The target is a contact-dependent growth inhibition system immunity protein from Micromonospora.

Target sequence: MATIEQLERSVWPDPGSDASFLVTRCAHLRRKPLAEFTVEDLRMMLGQEIGVPALLPLAVQVLLRDPLVEGDYYPGDLLSNVLRLPD

Starting minibinder sequence: LRKKLIKAIIKAFKSSKSPEVKKELPKFKEALKLLRSAKPDDPKDEEDKKDPKKKEKFKLGKKLAKKLAKNIKLLAKHDKNFRDILAEAFKNQ

The predicted pose of the binder on its target:
């Protein structure tokens, strides 16, 4: 139900046709219901520091169940992106 | 939230009765510091894969992240309270 776009009350411009996969995917994920976020969605967005206030609590819940949970790349890739977020 | 997570992990390392786990705390701190300063690009950023310097930076970041994950896995194996320590840290959120 809630999306990052709704929670931030900010609409990003549509990415251009020449935008990278990462830029395009992150823009789309801002409109994705938070309840549907996968581990890889969390890994990617937190790595780009997008939507952190909404996403970090969700990532913490996932990591409490399994700190070594794997998105697309390696066990702990979500944890790694969370740990390197700026203070 | 992130600071609470890091503090809880460090507390778990320090409270471990395993010398093997305790020896890993300085390595965890060093790997975390290097990972934060290196800020490797995301593996799904195809433009970075074409630049040899960015490709090398990604490989370093992935290696550091795997080392952090290995340290956490060792901690979780030897400290049955690890999940409880994490949960307590986040109750104050």
């Amino acid at each position: 139900m809630a999306t990052i776009e709704q929670l931030e009350r900010s609409v990003w411009p549509d990415p251009g046709s020449d935008a990278s996969f990462l830029v395009t995917r992150c823009a789309h994920l801002r409109r994705k219901p938070l309840a549907e976020f996968t581990v890889e969605d969390l890994r990617m967005m937190l790595g780009q520091e997008i939507g952190v206030p909404a996403l970090l609590p969700l990532a913490v819940q996932v990591l409490l169940r399994d700190p070594l949970v794997e998105g697309d790349y390696y066990p702990g890739d979500l944890l790694s992106n969370v740990l390197r977020l700026p203070d | 939230l992130r600071k609470k997570l890091i503090k809880a992990i460090i507390k778990a390392f320090k409270s471990s009765k395993s010398p093997e786990v305790k020896k890993e705390l300085p390595k965890f701190k060093e790997a975390l510091k290097l990972l934060r300063s290196a800020k490797p690009d995301d593996p799904k950023d195809e433009e970075d894969k074409k630049d040899p310097k960015k490709k090398e930076k990604f490989k370093l970041g992935k290696k550091l992240a795997k080392k952090l994950a290995k340290n956490i896995k060792l901690l979780a194996k030897h400290d049955k309270n690890f999940r409880d320590i994490l949960a307590e840290a986040f109750k104050n959120q």

All structures and effects described here come from computation, and none has been measured experimentally.

Binding to the target is predicted to drop when binder phenylalanine 28 is mutated to leucine and isoleucine 72 to arginine. In the starting design, which is the initial reference, Phe28 in helix 2 only grazes target Leu83, while Ile72 in helix 4 rests against target Pro67 and Leu79. The variant cannot be placed reliably on the target. A charged arginine seems ill suited to that nonpolar patch, but the two mutations cannot be judged separately.

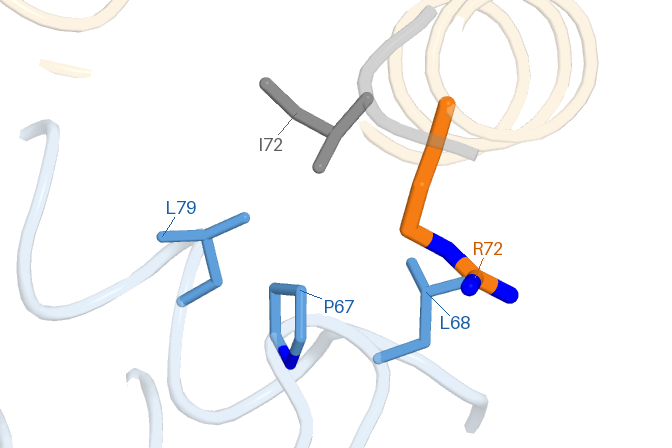
Isoleucine 72 to arginine, overlaid on the reference pose near target Pro67, Leu68 and Leu79, with the old side chain gray, the new one orange and target residues blue. These views use one predicted model apiece and draw its polar contacts as dashes; the text follows the consensus of the predictions, so the two can differ.

The binder with aspartate 42 to histidine and phenylalanine 90 to lysine is predicted to underperform the reference. Binder Asp42, in a loop, touches target Leu22 and forms a salt bridge with target Arg43, and Phe90 in helix 5 covers target Val60 and Leu64. The variant has no dependable binding position. Either losing the negative charge or bringing a positive one to a hydrophobic surface could be responsible.

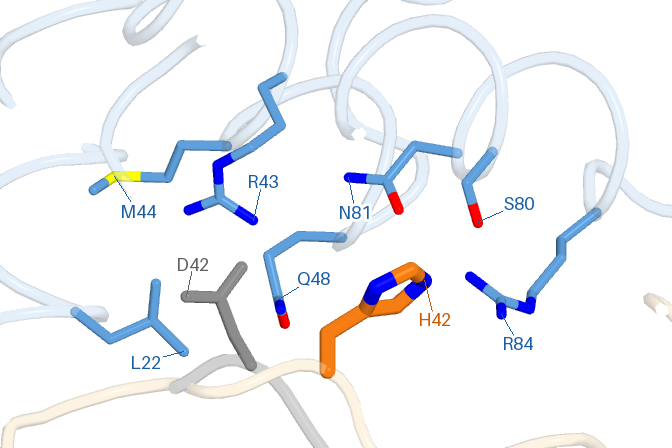
Aspartate 42 to histidine, with target residues including Leu22, Arg43 and Arg84.

The leucine 86 to histidine variant is expected to lose affinity for the target. Binder Leu86, in helix 5, makes a hydrophobic contact with target Leu64, and with histidine the placement of the binder becomes uncertain. A polar ring is probably a poor partner for the target leucine.

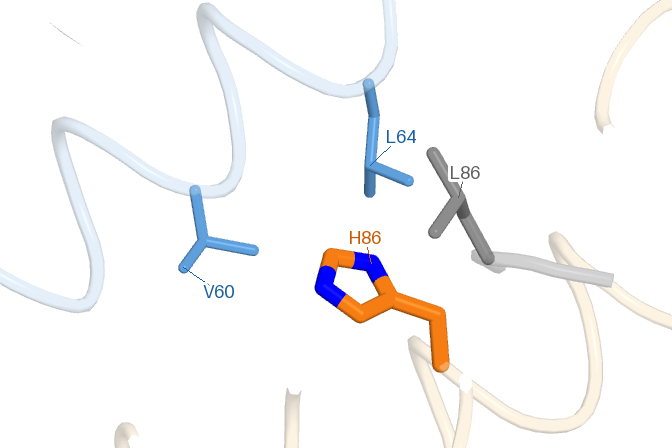
Leucine 86 to histidine, with target Val60 and Leu64.

Set against the reference, the phenylalanine 90 to leucine variant is predicted to be an equivalent binder. Leu90 keeps the contact with target Val60 but not that with Leu64, and binder Leu5 loses touch with target Leu83. A smaller hydrophobic side chain apparently suffices here. With no gain, the reference retains Phe90.

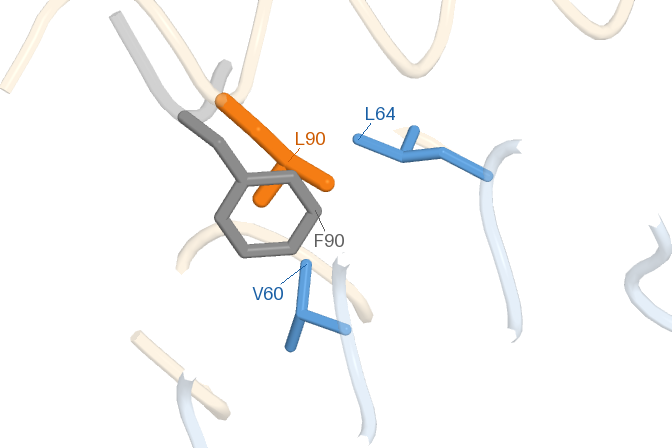
Phenylalanine 90 to leucine, with target Val60 and Leu64.

With leucine 86 to glutamine, the predicted affinity of the binder falls. The leucine's contact with target Leu64 gives way to a complex of uncertain arrangement. Glutamine is flexible where histidine is rigid, so their shared result suggests that polarity is the difficulty at this position.

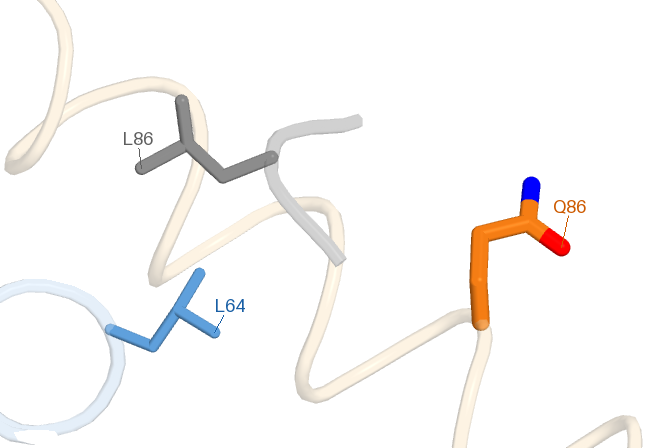
Leucine 86 to glutamine, overlaid on the reference pose beside target Leu64.

No effect on affinity is expected from arginine 2 to glutamine. Binder Arg2, in helix 1, touches target Val82 and Leu85, hydrogen-bonds to the backbone of Leu83 and Leu85, and forms a salt bridge with Asp87. Gln2 keeps only the side-on contact with Leu85 and finds a hydrogen bond to the backbone of target Pro86. The salt bridge thus appears dispensable, although the mutation is not carried forward.

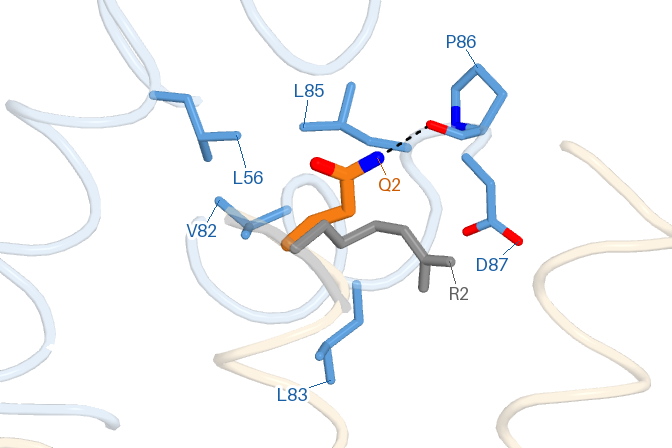
Arginine 2 to glutamine, with target residues including Leu85, Pro86 and Asp87.

Given lysine 44 to glutamate and isoleucine 72 to glutamate, predicted binding drops. In the reference, binder loop residue Lys44 forms salt bridges with target Glu40 and Asp72 and lies against Phe21, Met44 and Tyr73. No reliable arrangement emerges for the variant. Binder Glu44 could be repelled by those acidic residues, and Glu72 would bring a charge to nonpolar target Pro67 and Leu79, but their separate shares are unknown.

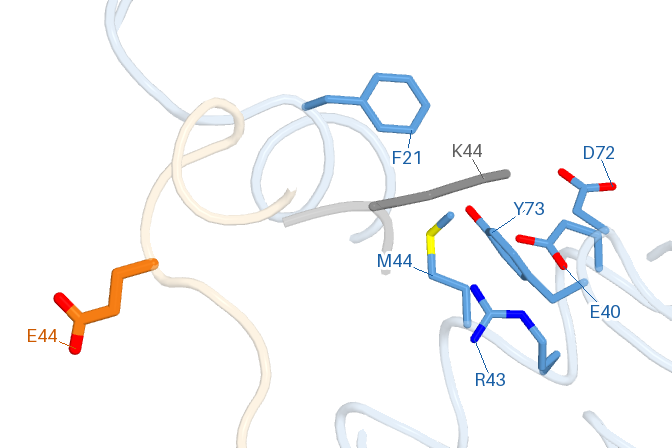
Lysine 44 to glutamate, overlaid on the reference pose with target residues including Glu40, Asp72 and Tyr73.

The binder with phenylalanine 28 to tyrosine is predicted to underperform the reference, and its position on the target is poorly defined. The marginal contact between binder Phe28 and target Leu83 does little to explain this. The added hydroxyl might disturb the binder's own core, in which case the earlier leucine could also have fitted poorly there.

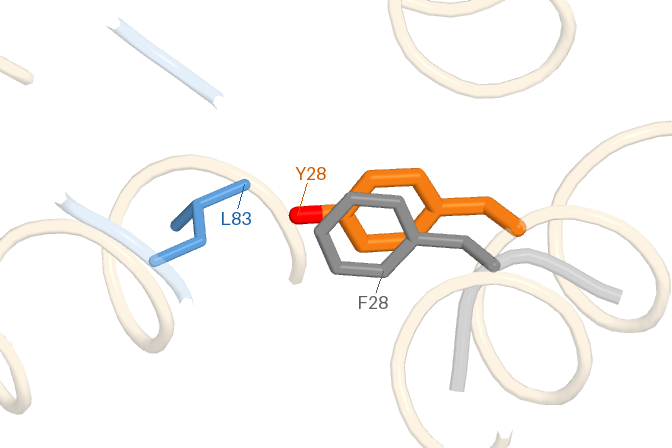
Phenylalanine 28 to tyrosine, with target Leu83.

The phenylalanine 58 to methionine variant is expected to gain affinity for the target. Neither side chain, in binder helix 4, touches the target consistently in this comparison. Elsewhere, binder Leu35 gains contact with target Leu83, and binder Asp41 meets target Tyr73 and hydrogen-bonds to Tyr74. Binder Leu5, Pro40 and Pro43 lose interactions with target Leu83, Arg84 and Tyr73, respectively. The benefit seems indirect, perhaps because flexible methionine lets the neighboring loop settle differently. This variant becomes the reference.

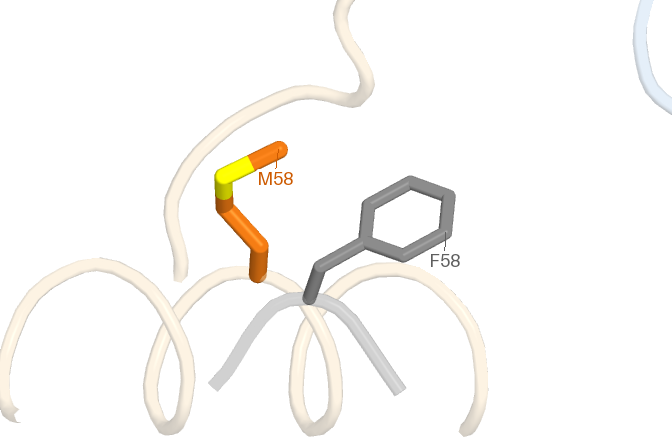
Phenylalanine 58 to methionine, with no target residue near enough to be drawn.

Compared with this reference, the arginine 36 to leucine variant is predicted to be a much weaker binder, with no trustworthy placement. Binder Arg36, in helix 2, only brushes target Asp87 in the current reference, which hardly accounts for so large a loss. In the starting design, however, it forms a salt bridge with Asp87 and hydrogen-bonds to the backbone of target Leu83 and Leu85. A leucine side chain can do neither.

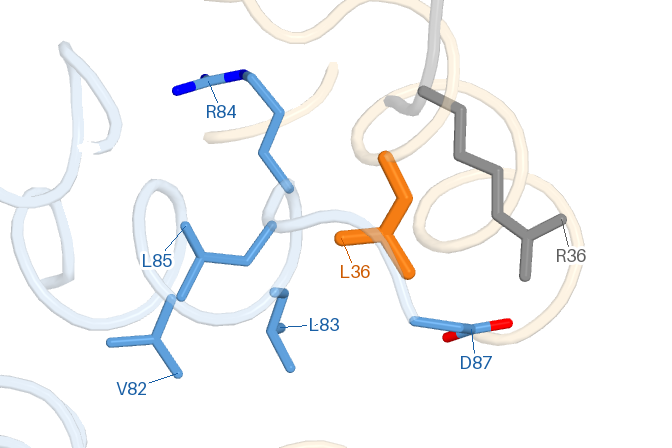
Arginine 36 to leucine, overlaid on the reference pose with target residues including Leu83, Leu85 and Asp87.

With lysine 62 to proline, the modelled affinity falls. Both side chains, in binder helix 4, touch target Tyr74, but the binder shifts on the target. Binder Leu35, Ala65 and Leu68 gain interactions with target Arg84, Gly76 and Leu83, respectively, while binder Leu1, Ile6 and Asp42 part from target Pro57, Leu83 and Leu22. Proline lacks the backbone hydrogen that a helix needs, so distortion of helix 4 is a plausible cause.

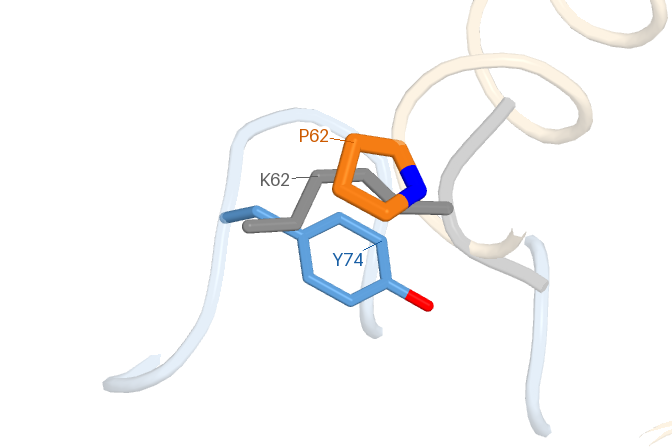
Lysine 62 to proline beside target Tyr74, with the reference binder overlaid on the variant's pose.

The expected effect on affinity of glutamate 47 to aspartate together with isoleucine 72 to phenylalanine is detrimental. Binder position 47, in helix 3, has no lasting target contact either way. Ile72 touches target Pro67 and Leu68 in this reference, whereas Phe72 reaches Leu63, Pro67 and Leu79. Contacts elsewhere are traded, with binder Lys44 regaining its salt bridge to target Asp72 and binder Ile6 and Leu35 leaving target Leu83. The bulky ring may displace the binder, or aspartate may weaken helix 3, but neither mutation is tested alone.

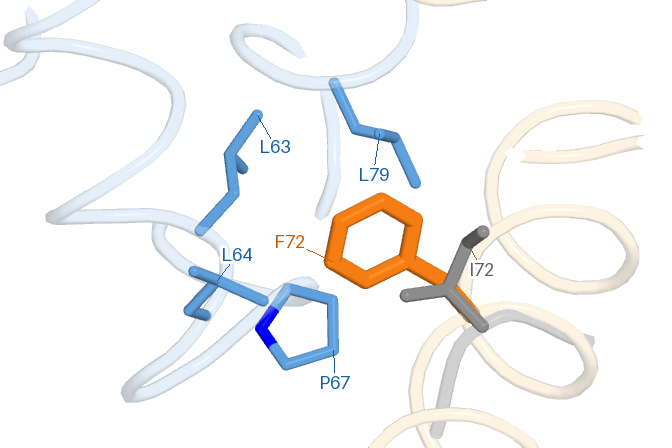
Isoleucine 72 to phenylalanine near target Leu63, Leu64, Pro67 and Leu79, with the reference binder overlaid on the variant's pose.

Predicted binding drops when lysine 73 is mutated to phenylalanine. Binder Lys73, in helix 4, lies against target Leu68, and the variant cannot be positioned with confidence. A hydrophobic neighbor would seem to suit phenylalanine, so this contact does not explain the loss. The site may need a flexible chain whose tip can stay in water.

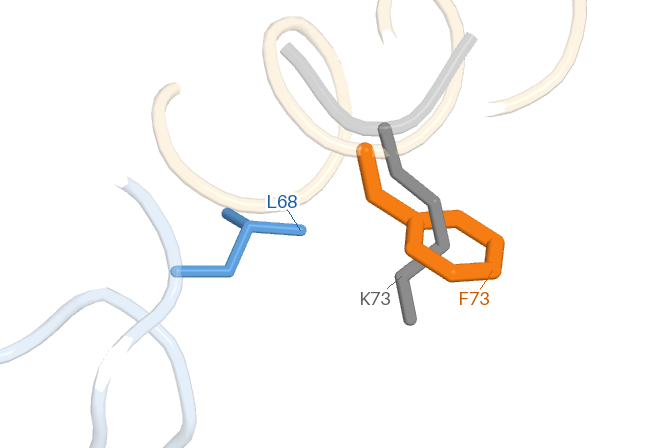
Lysine 73 to phenylalanine, with target Leu68.

The binder with arginine 2 to isoleucine is predicted to outbind the reference. Ile2 gives up the arginine's salt bridge to target Asp87 and its hydrogen bonds to the target backbone, and instead nestles against target Val82 and Leu85. Binder Leu35 and Ala38 gain backbone hydrogen bonds to target Arg84, and binder Arg36 bonds to the backbone of target Leu83. Binder Leu1, Ile6 and Asp41 each lose contact with a target partner. Since glutamine also removes the charge but brings no gain, hydrophobic fit is the likelier benefit, possibly helped by leaving room for Arg36. This variant, carrying Ile2 and Met58, becomes the reference.

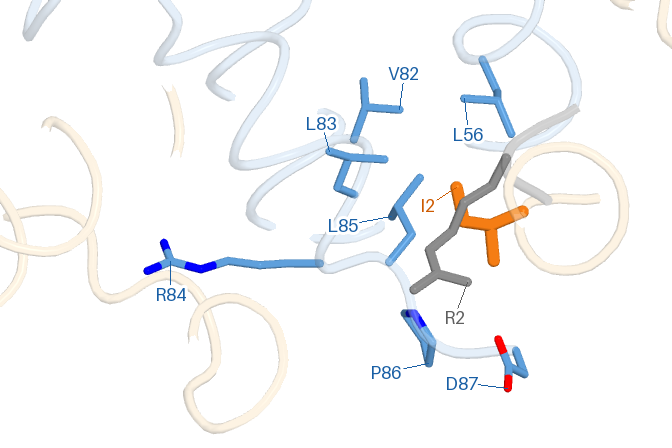
Arginine 2 to isoleucine, with target residues including Val82, Leu83, Leu85 and Asp87.

The arginine 36 to tyrosine variant is expected to lose a great deal of affinity. Binder Arg36 now hydrogen-bonds to the backbone of target Leu83 and Leu85 and pairs with Asp87. Tyr36 keeps the bond to Leu83 and leans on target Arg84, but loses the Leu85 bond and the salt bridge. The backbone bonds from binder Leu35 and Ala38 to target Arg84 also disappear, as does the contact of binder Pro40 with target Gly47. Together with the leucine result, this suggests that arginine's charge and hydrogen bonding anchor the whole region.

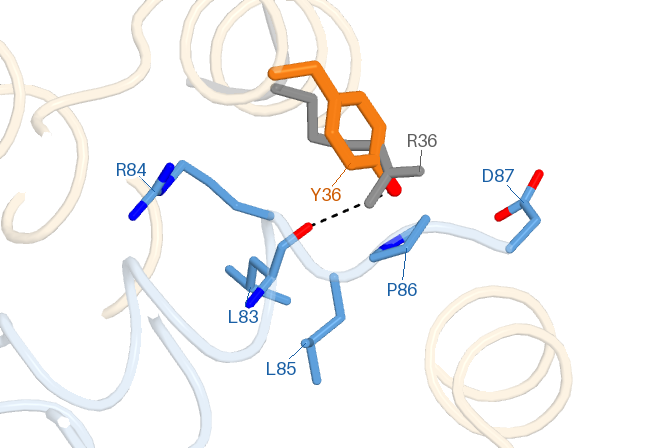
Arginine 36 to tyrosine, with target Leu83, Arg84, Leu85, Pro86 and Asp87.

Set against the reference, the variant with leucine 5 to aspartate and alanine 76 to methionine is predicted to be a stronger binder. Binder Leu5, in helix 1, only skims target Val60 and Val82, and Asp5 makes no persistent contact. In helix 4, Met76 reaches target Leu64, which the short alanine does not. Binder Leu1 gains a backbone-to-backbone hydrogen bond with target Asp87, while binder Ile2 and Ile72 lose touch with target Val82 and Pro67, respectively. Added hydrophobic cover on Leu64 is an attractive explanation, but neither mutation can be credited alone. Both are carried forward.

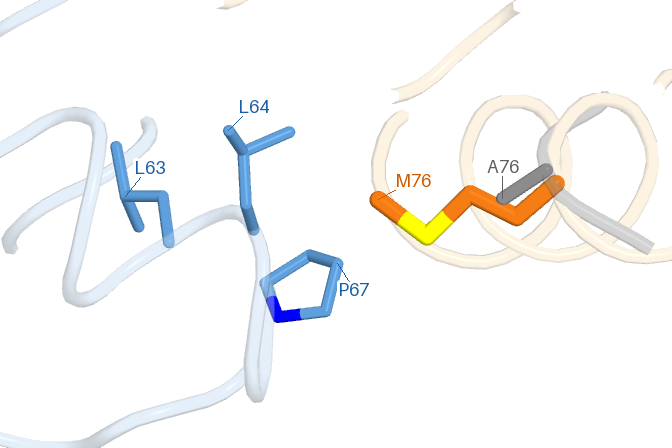
Alanine 76 to methionine, with target Leu63, Leu64 and Pro67.

The best design therefore combines Ile2, Asp5, Met58 and Met76. It is predicted to bind far better than the starting design, and its interface is modelled with confidence.

Final sequence: LIKKDIKAIIKAFKSSKSPEVKKELPKFKEALKLLRSAKPDDPKDEEDKKDPKKKEKMKLGKKLAKKLAKNIKLLMKHDKNFRDILAEAFKNQ

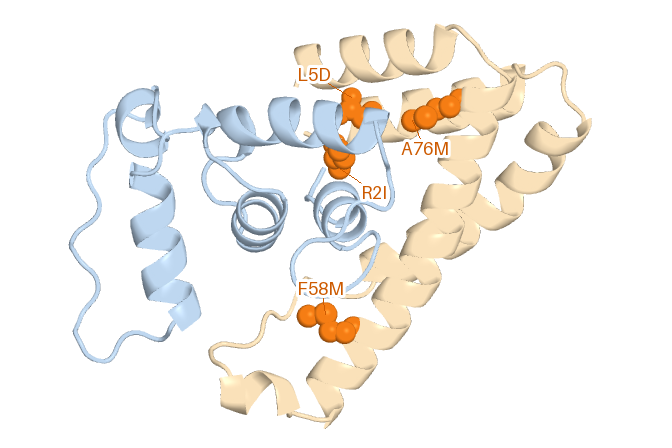
The whole final complex, with the target pale blue, the binder pale orange and the side chains that differ from the start as orange spheres.

The predictions favor a binder that grips the target segment from Leu83 to Asp87 while covering the adjacent hydrophobic surface. The clearest preference is for arginine at binder position 36, bonding to the target backbone and pairing with Asp87. Around it, the binder backbone at positions 35 and 38 bonds to target Arg84, binder Leu32, Leu35 and Leu68 surround target Leu83, and a branched hydrophobic residue at position 2 suits target Leu85.

Target Val60 and Leu64 call for nonpolar partners: leucine at binder position 86, phenylalanine or leucine at 90, and possibly methionine at 76. Methionine is also favored at binder position 58, which in the final model touches target Tyr73 and Tyr74. Binder Asp42, paired with target Arg43, and binder Lys44 and Ile72 are reasonable to keep, although the evidence comes only from double mutations.

The predictions argue against replacing binder Arg36 with leucine or tyrosine, placing polar residues at 86, or putting proline at 62 within helix 4. They also disfavor tyrosine at 28 and phenylalanine at 73, where even a modest target contact is no guarantee that a residue can be freely changed.